Designing a minibinder for a Micromonosporaceae anti-sigma factor antagonist

Target sequence: MDNAIRTTVADDGTVTVTVLGEIDYSRADDVAQSIRDALIDWSATLVRVDLRDASFIDSTGLGALIEGYRDVTERGGQFLVVNPTESFRRVLDVTGLAGFFGLISSSAGGAIDEARPERTSATGA

Starting binder: PSKFDKAVMYGEAVLELAIERLNPNLFNMAYGDYLDYLAMFEDDEEYKEKVKKYRKRGKKMLKEFEKLLKAAN

The two are predicted to dock like this:
């Protein structure tokens, strides 16, 4: 499994940090540093951490996300976590941290949206 | 601070949040991970004294958490 961290910047200044693989004690600082670097390098006002391909996140991975939240919000920005794994989402629910990360309980889009999110119009390009 | 110290700091940030939120599920998860990480270095001469220091800090946080839980009964 690839353990890469990728940063992409959208035209509107949104920075997305995509984390692949496990986030544990060995990688937590790398994740936090990547978020901080995204803030500095791009002067981002919106930072999204995309966990679609994150296979496992332990408590230190959570700690890194909390530090990223603090770094971004201290600069007046907005911090979001998107596409959490099911197990990580359960952790956020029981810890009350979902609101920290701007997680949307988007089941409102219903079962139809599960297979194909409508949040982007990339196919309509 | 070393990579070891930084890793411990991230674990402790979660422990502190769990205490602040009085959340036993979060605390138990973070404390287990904390002790497991420290144990990986307990026989390393370079880290033995730091492991002892951090274990003491962790136990202090556990005692604080248990005290707060009892008070919340």
């Amino acid at each position: 499994m690839d353990n890469a961290i990728r940063t992409t910047v959208a035209d509107d200044g949104t920075v997305t940090v995509t984390v692949l693989g496990e986030i544990d004690y060995s990688r937590a600082d790398d994740v936090a540093q990547s978020i901080r670097d995204a803030l500095i390098d791009w002067s981002a006002t919106l930072v999204r951490v995309d966990l679609r391909d994150a296979s496992f996140i332990d408590s230190t991975g959570l700690g890194a996300l909390i530090e990223g939240y603090r770094d971004v919000t201290e600069r007046g920005g907005q911090f979001l976590v998107v596409n959490p794994t099911e197990s990580f989402r359960r952790v956020l629910d029981v810890t009350g941290l979902a609101g920290f990360f701007g997680l949307i309980s988007s089941s409102a889009g219903g079962a139809i949206d599960e297979a194909r999110p409508e949040r982007t119009s990339a196919t309509g390009a | 601070p070393s990579k070891f110290d930084k890793a411990v700091m991230y674990g402790e940030a979660v422990l502190e949040l769990a205490i602040e939120r009085l959340n036993p599920n979060l605390f138990n998860m973070a404390y287990g991970d904390y002790l497991d990480y420290l144990a990986m270095f307990e026989d390393d001469e370079e880290y033995k004294e730091k492991v002892k220091k951090y274990r003491k800090r962790g136990k202090k946080m556990l005692k604080e958490f248990e005290k707060l839980l009892k008070a919340a009964n």

Every structure and change in binding described here is computed rather than measured.

1. If Arg21Asp + Tyr34Phe were made in the starting binder, would binding suffer? No, it is predicted to hold steady, and the start remains the current lead. On helix 1, Asp21 gives up arginine's contacts with the target's Gly96 and Phe100. On helix 2, Phe34 gains a backbone hydrogen bond to the target's Tyr25, possibly compensating.

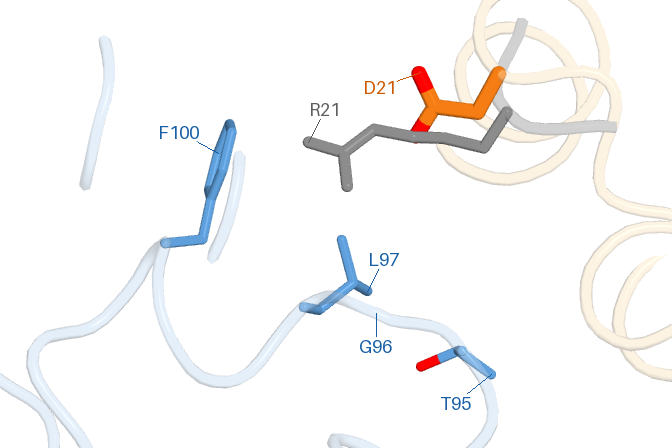
Arg21Asp near the target's Gly96 and Phe100, with the old side chain gray, the new one orange and target residues blue. Only one of the repeated predictions is pictured each time, with dashes for its possible hydrogen bonds; the discussion ignores those that don't recur across predictions.

2. Is it true, as my colleague thinks, that Tyr10His + Val14Trp binds more poorly than the current lead? Yes, far more poorly, by prediction, with no reliable placement. On helix 1, Tyr10 covered a patch including the target's Asp29, Thr60 and Glu67, while Val14 met its Ser59 and Leu62. Histidine may cover too little, or tryptophan may not fit.

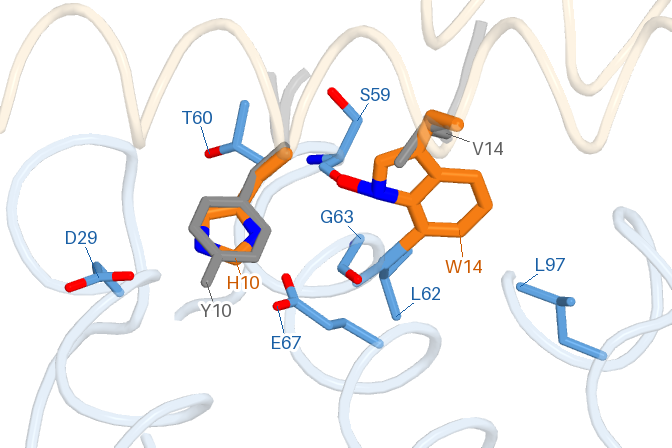
Tyr10His + Val14Trp with the target's Asp29, Ser59, Leu62 and Glu67.

3. Is Ala7Glu + Ala30Glu an upgrade or a downgrade? A large predicted downgrade, leaving the binder's position uncertain. Ala7 rested against the target's Tyr25 and Ala30 grazed its Ser59. Glutamates may be too large there, or repelled by the target's acidic residues.

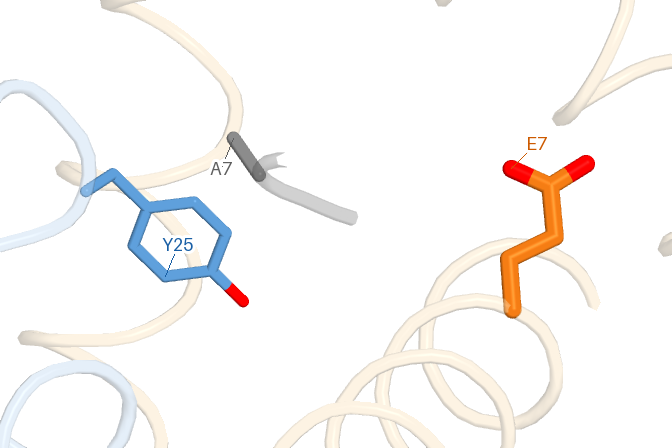
Ala7Glu beside the target's Tyr25, overlaid on the earlier pose.

4. Which better describes Tyr10Arg + Asn25Arg: a stronger binder than the current lead, or a weaker one? Stronger, as modelled, and it takes the lead. Arg10 trades tyrosine's broad packing for salt bridges to the target's Asp29 and Glu67, though binder Lys6 loses its own bridge. On helix 2, Arg25 settles against the target's Val94. Charge pairing plausibly helps, but neither substitution is isolated.

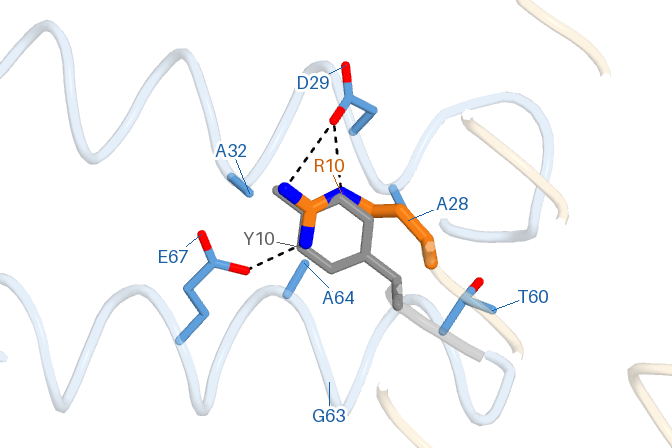
Tyr10Arg with the target's Asp29 and Glu67.

5. Tell me if Arg10Met + Asn23Gln compromises binding. Yes, severely, the prediction says. Met10 packs against the target's Ala28, Thr60, Gly63 and Ala64 but cannot form salt bridges. In the binder's loop, the longer Gln23 loses asparagine's hydrogen bond to the backbone of the target's Thr95. Either loss could matter.

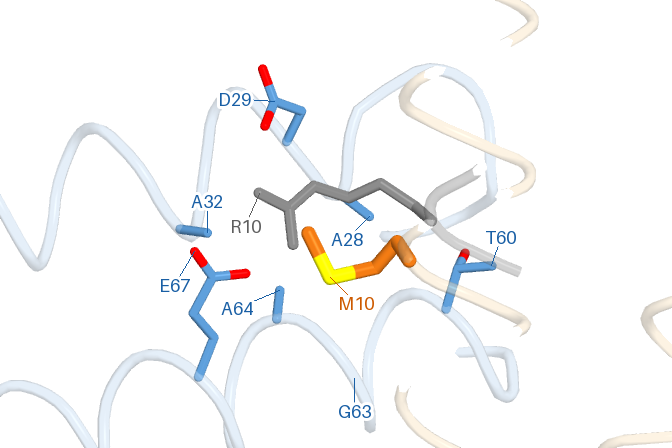
Arg10Met with the target's Ala28, Asp29, Ala64 and Glu67.

6. In which direction does Ala7Tyr + Arg10Thr + Leu26Val move binding? Sharply downward, by prediction, with no dependable pose. Threonine lacks the charge to pair with the target's Asp29 and Glu67. Tyr7 might crowd the target's Tyr25, and valine may fall short of its Thr95, which Leu26 reached from helix 2.

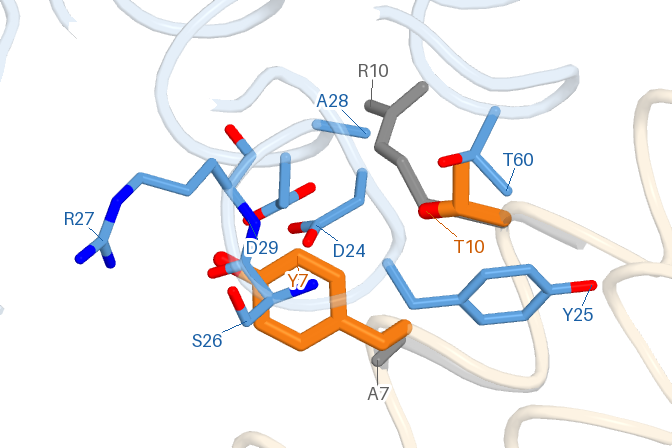
Arg10Thr + Ala7Tyr near the target's Tyr25 and Asp29, overlaid on the earlier pose.

7. Would binding suffer with Arg10Val + Asp33Glu? Yes, it is expected to suffer greatly, and no convincing complex emerges. Valine cannot keep Arg10's salt bridges. On helix 2, Asp33 hydrogen-bonded to the target's Ser59, both side chain and backbone, an arrangement that a longer acid may upset.

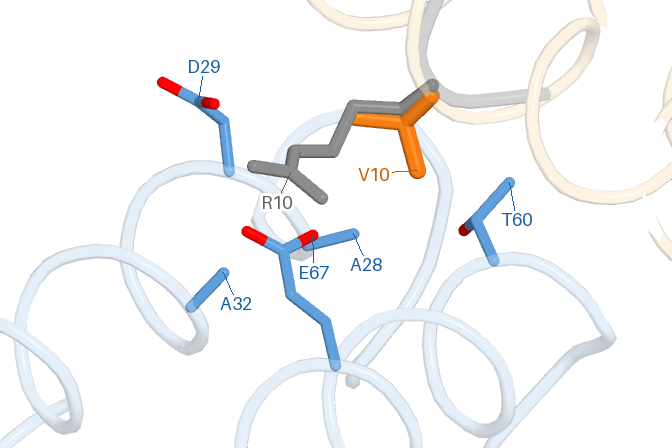
Arg10Val near the target's Asp29 and Glu67, overlaid on the earlier pose.

8. My colleague expects Leu17Asp + Tyr34Phe + Tyr37His to bind more poorly than the current lead; do you agree? No, predicted binding is comparable, and the lead stands. On helix 1, Asp17 exchanges packing on the target's Ile66 for a salt bridge to its Arg70, perhaps an even trade. Phe34 and His37 preserve their predecessors' contacts with the target's Tyr25.

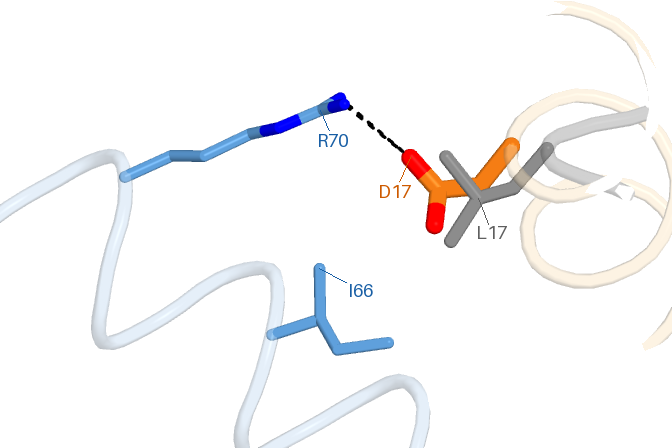
Leu17Asp with the target's Ile66 and Arg70.

9. For binding, is Gly11Ala + Ala72Ser an upgrade or a downgrade? A predicted downgrade. Like glycine, Ala11 on helix 1 only brushes the target's Thr60, yet the binder shifts, and its Leu17 and Met29 leave the target's Ile66 and Ser59. Position 72, on helix 3, makes no lasting contact, so the added methyl at 11 is the likelier cause.

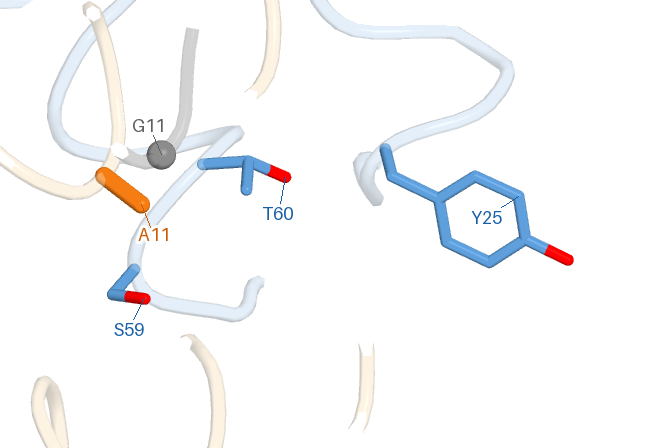
Gly11Ala with the target's Tyr25, Ser59 and Thr60.

10. Is Gly11Lys + Leu26Phe a stronger binder than the current lead, or a weaker one? Weaker, as computed. Lys11 forms a salt bridge to the target's Asp58 and hydrogen bonds to its Ser59 and Thr60, while Phe26 adds packing on its Leu97. Binder Met29 and Tyr34 lose contacts, but the balance does not clearly explain the decline.

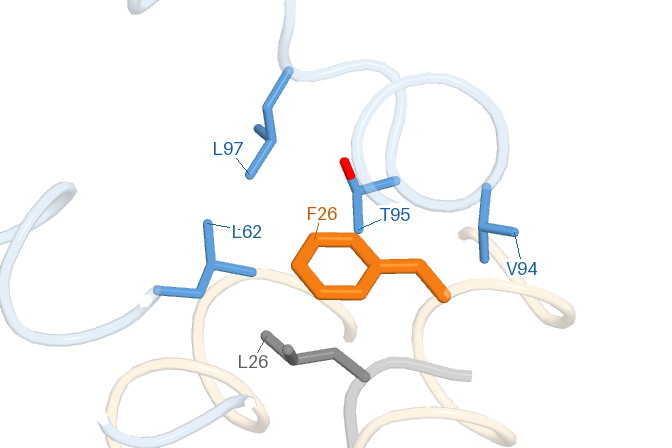
Leu26Phe with the target's Thr95 and Leu97.

11. Does Arg21Phe + Met40Arg compromise binding? No, it strengthens predicted binding and becomes the current lead. Arg21 had come to lie near the like-charged Arg70 of the target; Phe21 instead packs on the target's hydrophobic Ile66, Leu97 and Phe100. Position 40, on helix 2, makes no persistent contact before or after, which points to phenylalanine.

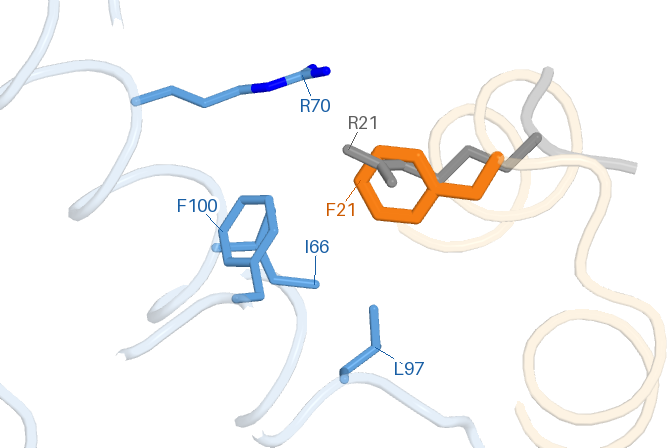
Arg21Phe with the target's Ile66, Arg70, Leu97 and Phe100.

12. For Gly11Tyr + Ala13Ile + Phe21Ile, which way does binding go? Upward, by prediction, giving a new lead. Tyr11 lies against the target's Ser59 and Thr60, which glycine left largely uncovered, and Ile13 reaches its Ile66 and Glu67, where alanine made no contact. Binder Lys6 regains its salt bridge. These gains may outweigh Ile21's much lighter touch on the hydrophobic patch.

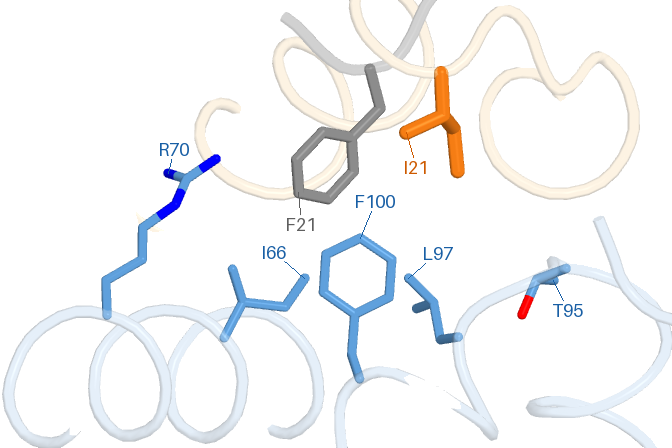
Phe21Ile with the target's Ile66, Leu97 and Phe100.

13. If Tyr11Leu + Leu26His + Tyr37Trp were made, would binding suffer? Yes, badly, according to the prediction. All three positions keep their packing partners, and His26 adds a backbone hydrogen bond with the target's Thr95, so contacts explain little. Burying polar histidine against the target's Leu97 may be costly, as may losing the ring at 11.

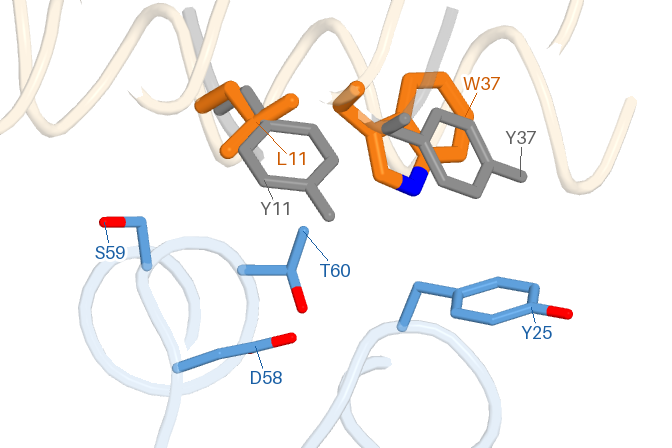
Tyr11Leu + Tyr37Trp with the target's Tyr25, Ser59 and Thr60.

14. Is my colleague right that Leu17Trp + Leu26Ile binds more poorly than the current lead? Yes, it is modelled as much weaker. Trp17 adds the target's Leu97 to leucine's partners, Ile66 and Phe100, and Ile26 still meets the target's Thr95 and Leu97. Binder Asn23, however, stops packing on that threonine. Extra bulk or altered branching may disturb the fit.

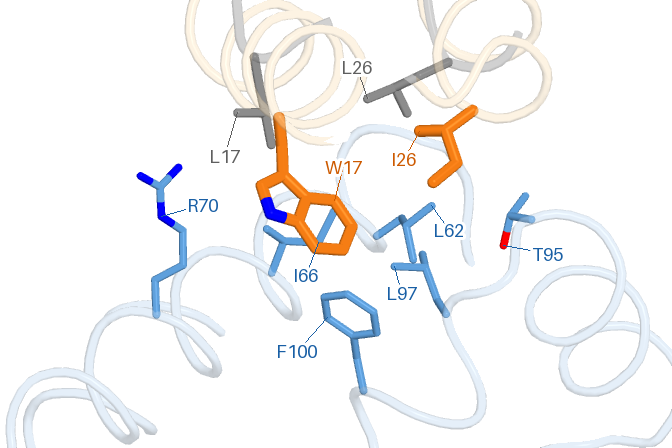
Leu17Trp + Leu26Ile with the target's Ile66, Thr95, Leu97 and Phe100.

15. Upgrade or downgrade: Tyr11Gly + Arg25Asn? A steep predicted downgrade. Both positions return to their starting residues. Gly11 forfeits the ring's packing on the target's Ser59 and Thr60, and Asn25 only skims its Val94, where arginine packed. Glycine may also loosen helix 1.

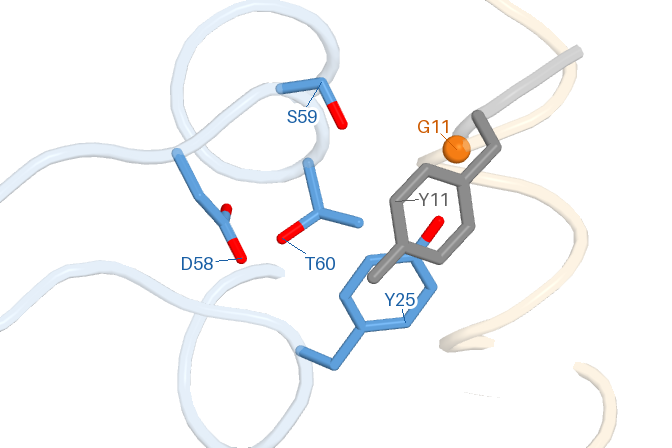
Tyr11Gly with the target's Ser59 and Thr60.

16. Compared with the current lead, is Tyr11Phe + Met29Tyr stronger or weaker? Weaker, in the model. Phe11 keeps tyrosine's packing. On helix 2, Tyr29 extends methionine's contact with the target's Val91 to its Ser59, Leu62 and Thr95, while binder Asn23 loses its packing on that threonine. The larger ring may displace the loop, though the missing hydroxyl at 11 could also count.

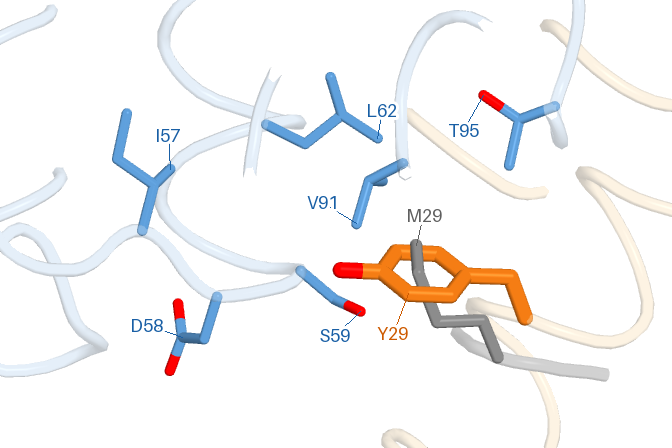
Met29Tyr with the target's Ser59, Leu62, Val91 and Thr95.

17. Tell me whether Asp5Glu + Arg25Asn compromises binding. It doesn't; predicted binding improves, and this variant takes the lead. Position 5, on helix 1, stays clear of the target. Asn25 replaces arginine's packing on the target's Val94 with a hydrogen bond to its backbone, and binder Asn23 gains one too. This suggests that variant 15 suffered mainly from losing Tyr11.

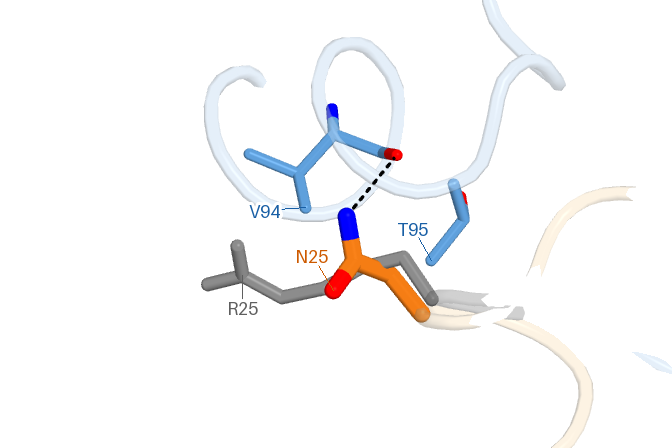
Arg25Asn with the target's Val94 and Thr95.

18. Indicate the direction of any change in binding for Ile21Arg + Asp44Glu. Downward, as predicted. Arg21 touches the target's Phe100, as isoleucine did, but binder Asn23 and Met29 lose contacts with the target's Val94 and Leu62. Loop position 44 makes no contact, so charge beside the hydrophobic patch is the likelier problem.

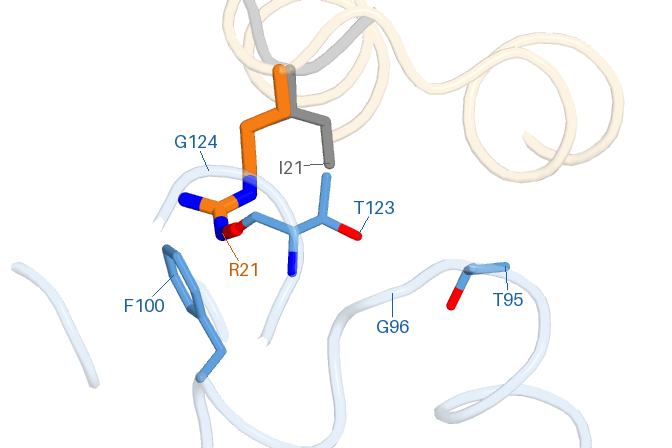
Ile21Arg with the target's Thr95, Gly96 and Phe100.

The best design is variant 17, predicted to bind far better than the start, with a confidently modelled interface. It carries Asp5Glu + Tyr10Arg + Gly11Tyr + Ala13Ile + Arg21Ile + Met40Arg.

Final binder: PSKFEKAVMRYEIVLELAIEILNPNLFNMAYGDYLDYLARFEDDEEYKEKVKKYRKRGKKMLKEFEKLLKAAN

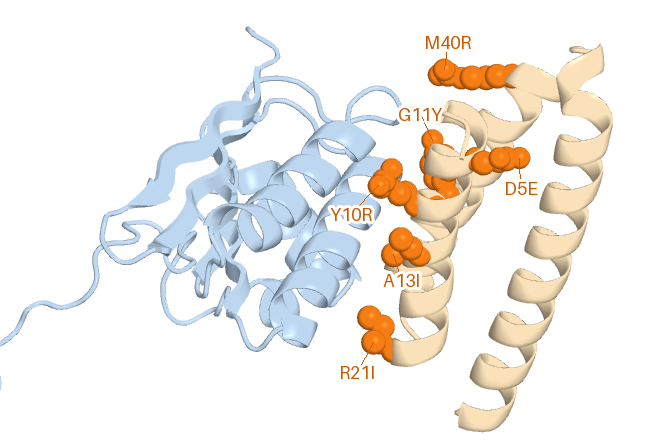
The final complex, with the target pale blue, the binder pale orange and side chains that differ from the start as orange spheres.

On helix 1, the predictions favor arginine at 10, bridging the target's Asp29 and Glu67, and tyrosine at 11, covering its Ser59 and Thr60. Binder Lys6 and Glu20 add salt bridges to the target's Asp29 and Arg70. Aliphatic side chains at 13, 14, 17 and 21 suit the target's Leu62, Ile66 and Phe100, although 21 also accepts phenylalanine and 17 tolerates aspartate.

In the loop and helix 2, they favor asparagines at 23 and 25 for the target's backbone at Val94 and Thr95, leucine at 26 against its Thr95 and Leu97, and methionine at 29 against its Leu62. Binder Asp33 hydrogen-bonds to the target's Ser59, while Tyr37 and Arg40 meet its Tyr25.

They discourage replacing Arg10, Tyr11 or Leu26, enlarging Ala7, placing bulky rings at 14, 17 or 29, and restoring arginine at 21. Each warning rests on combined substitutions, so individual blame remains an inference.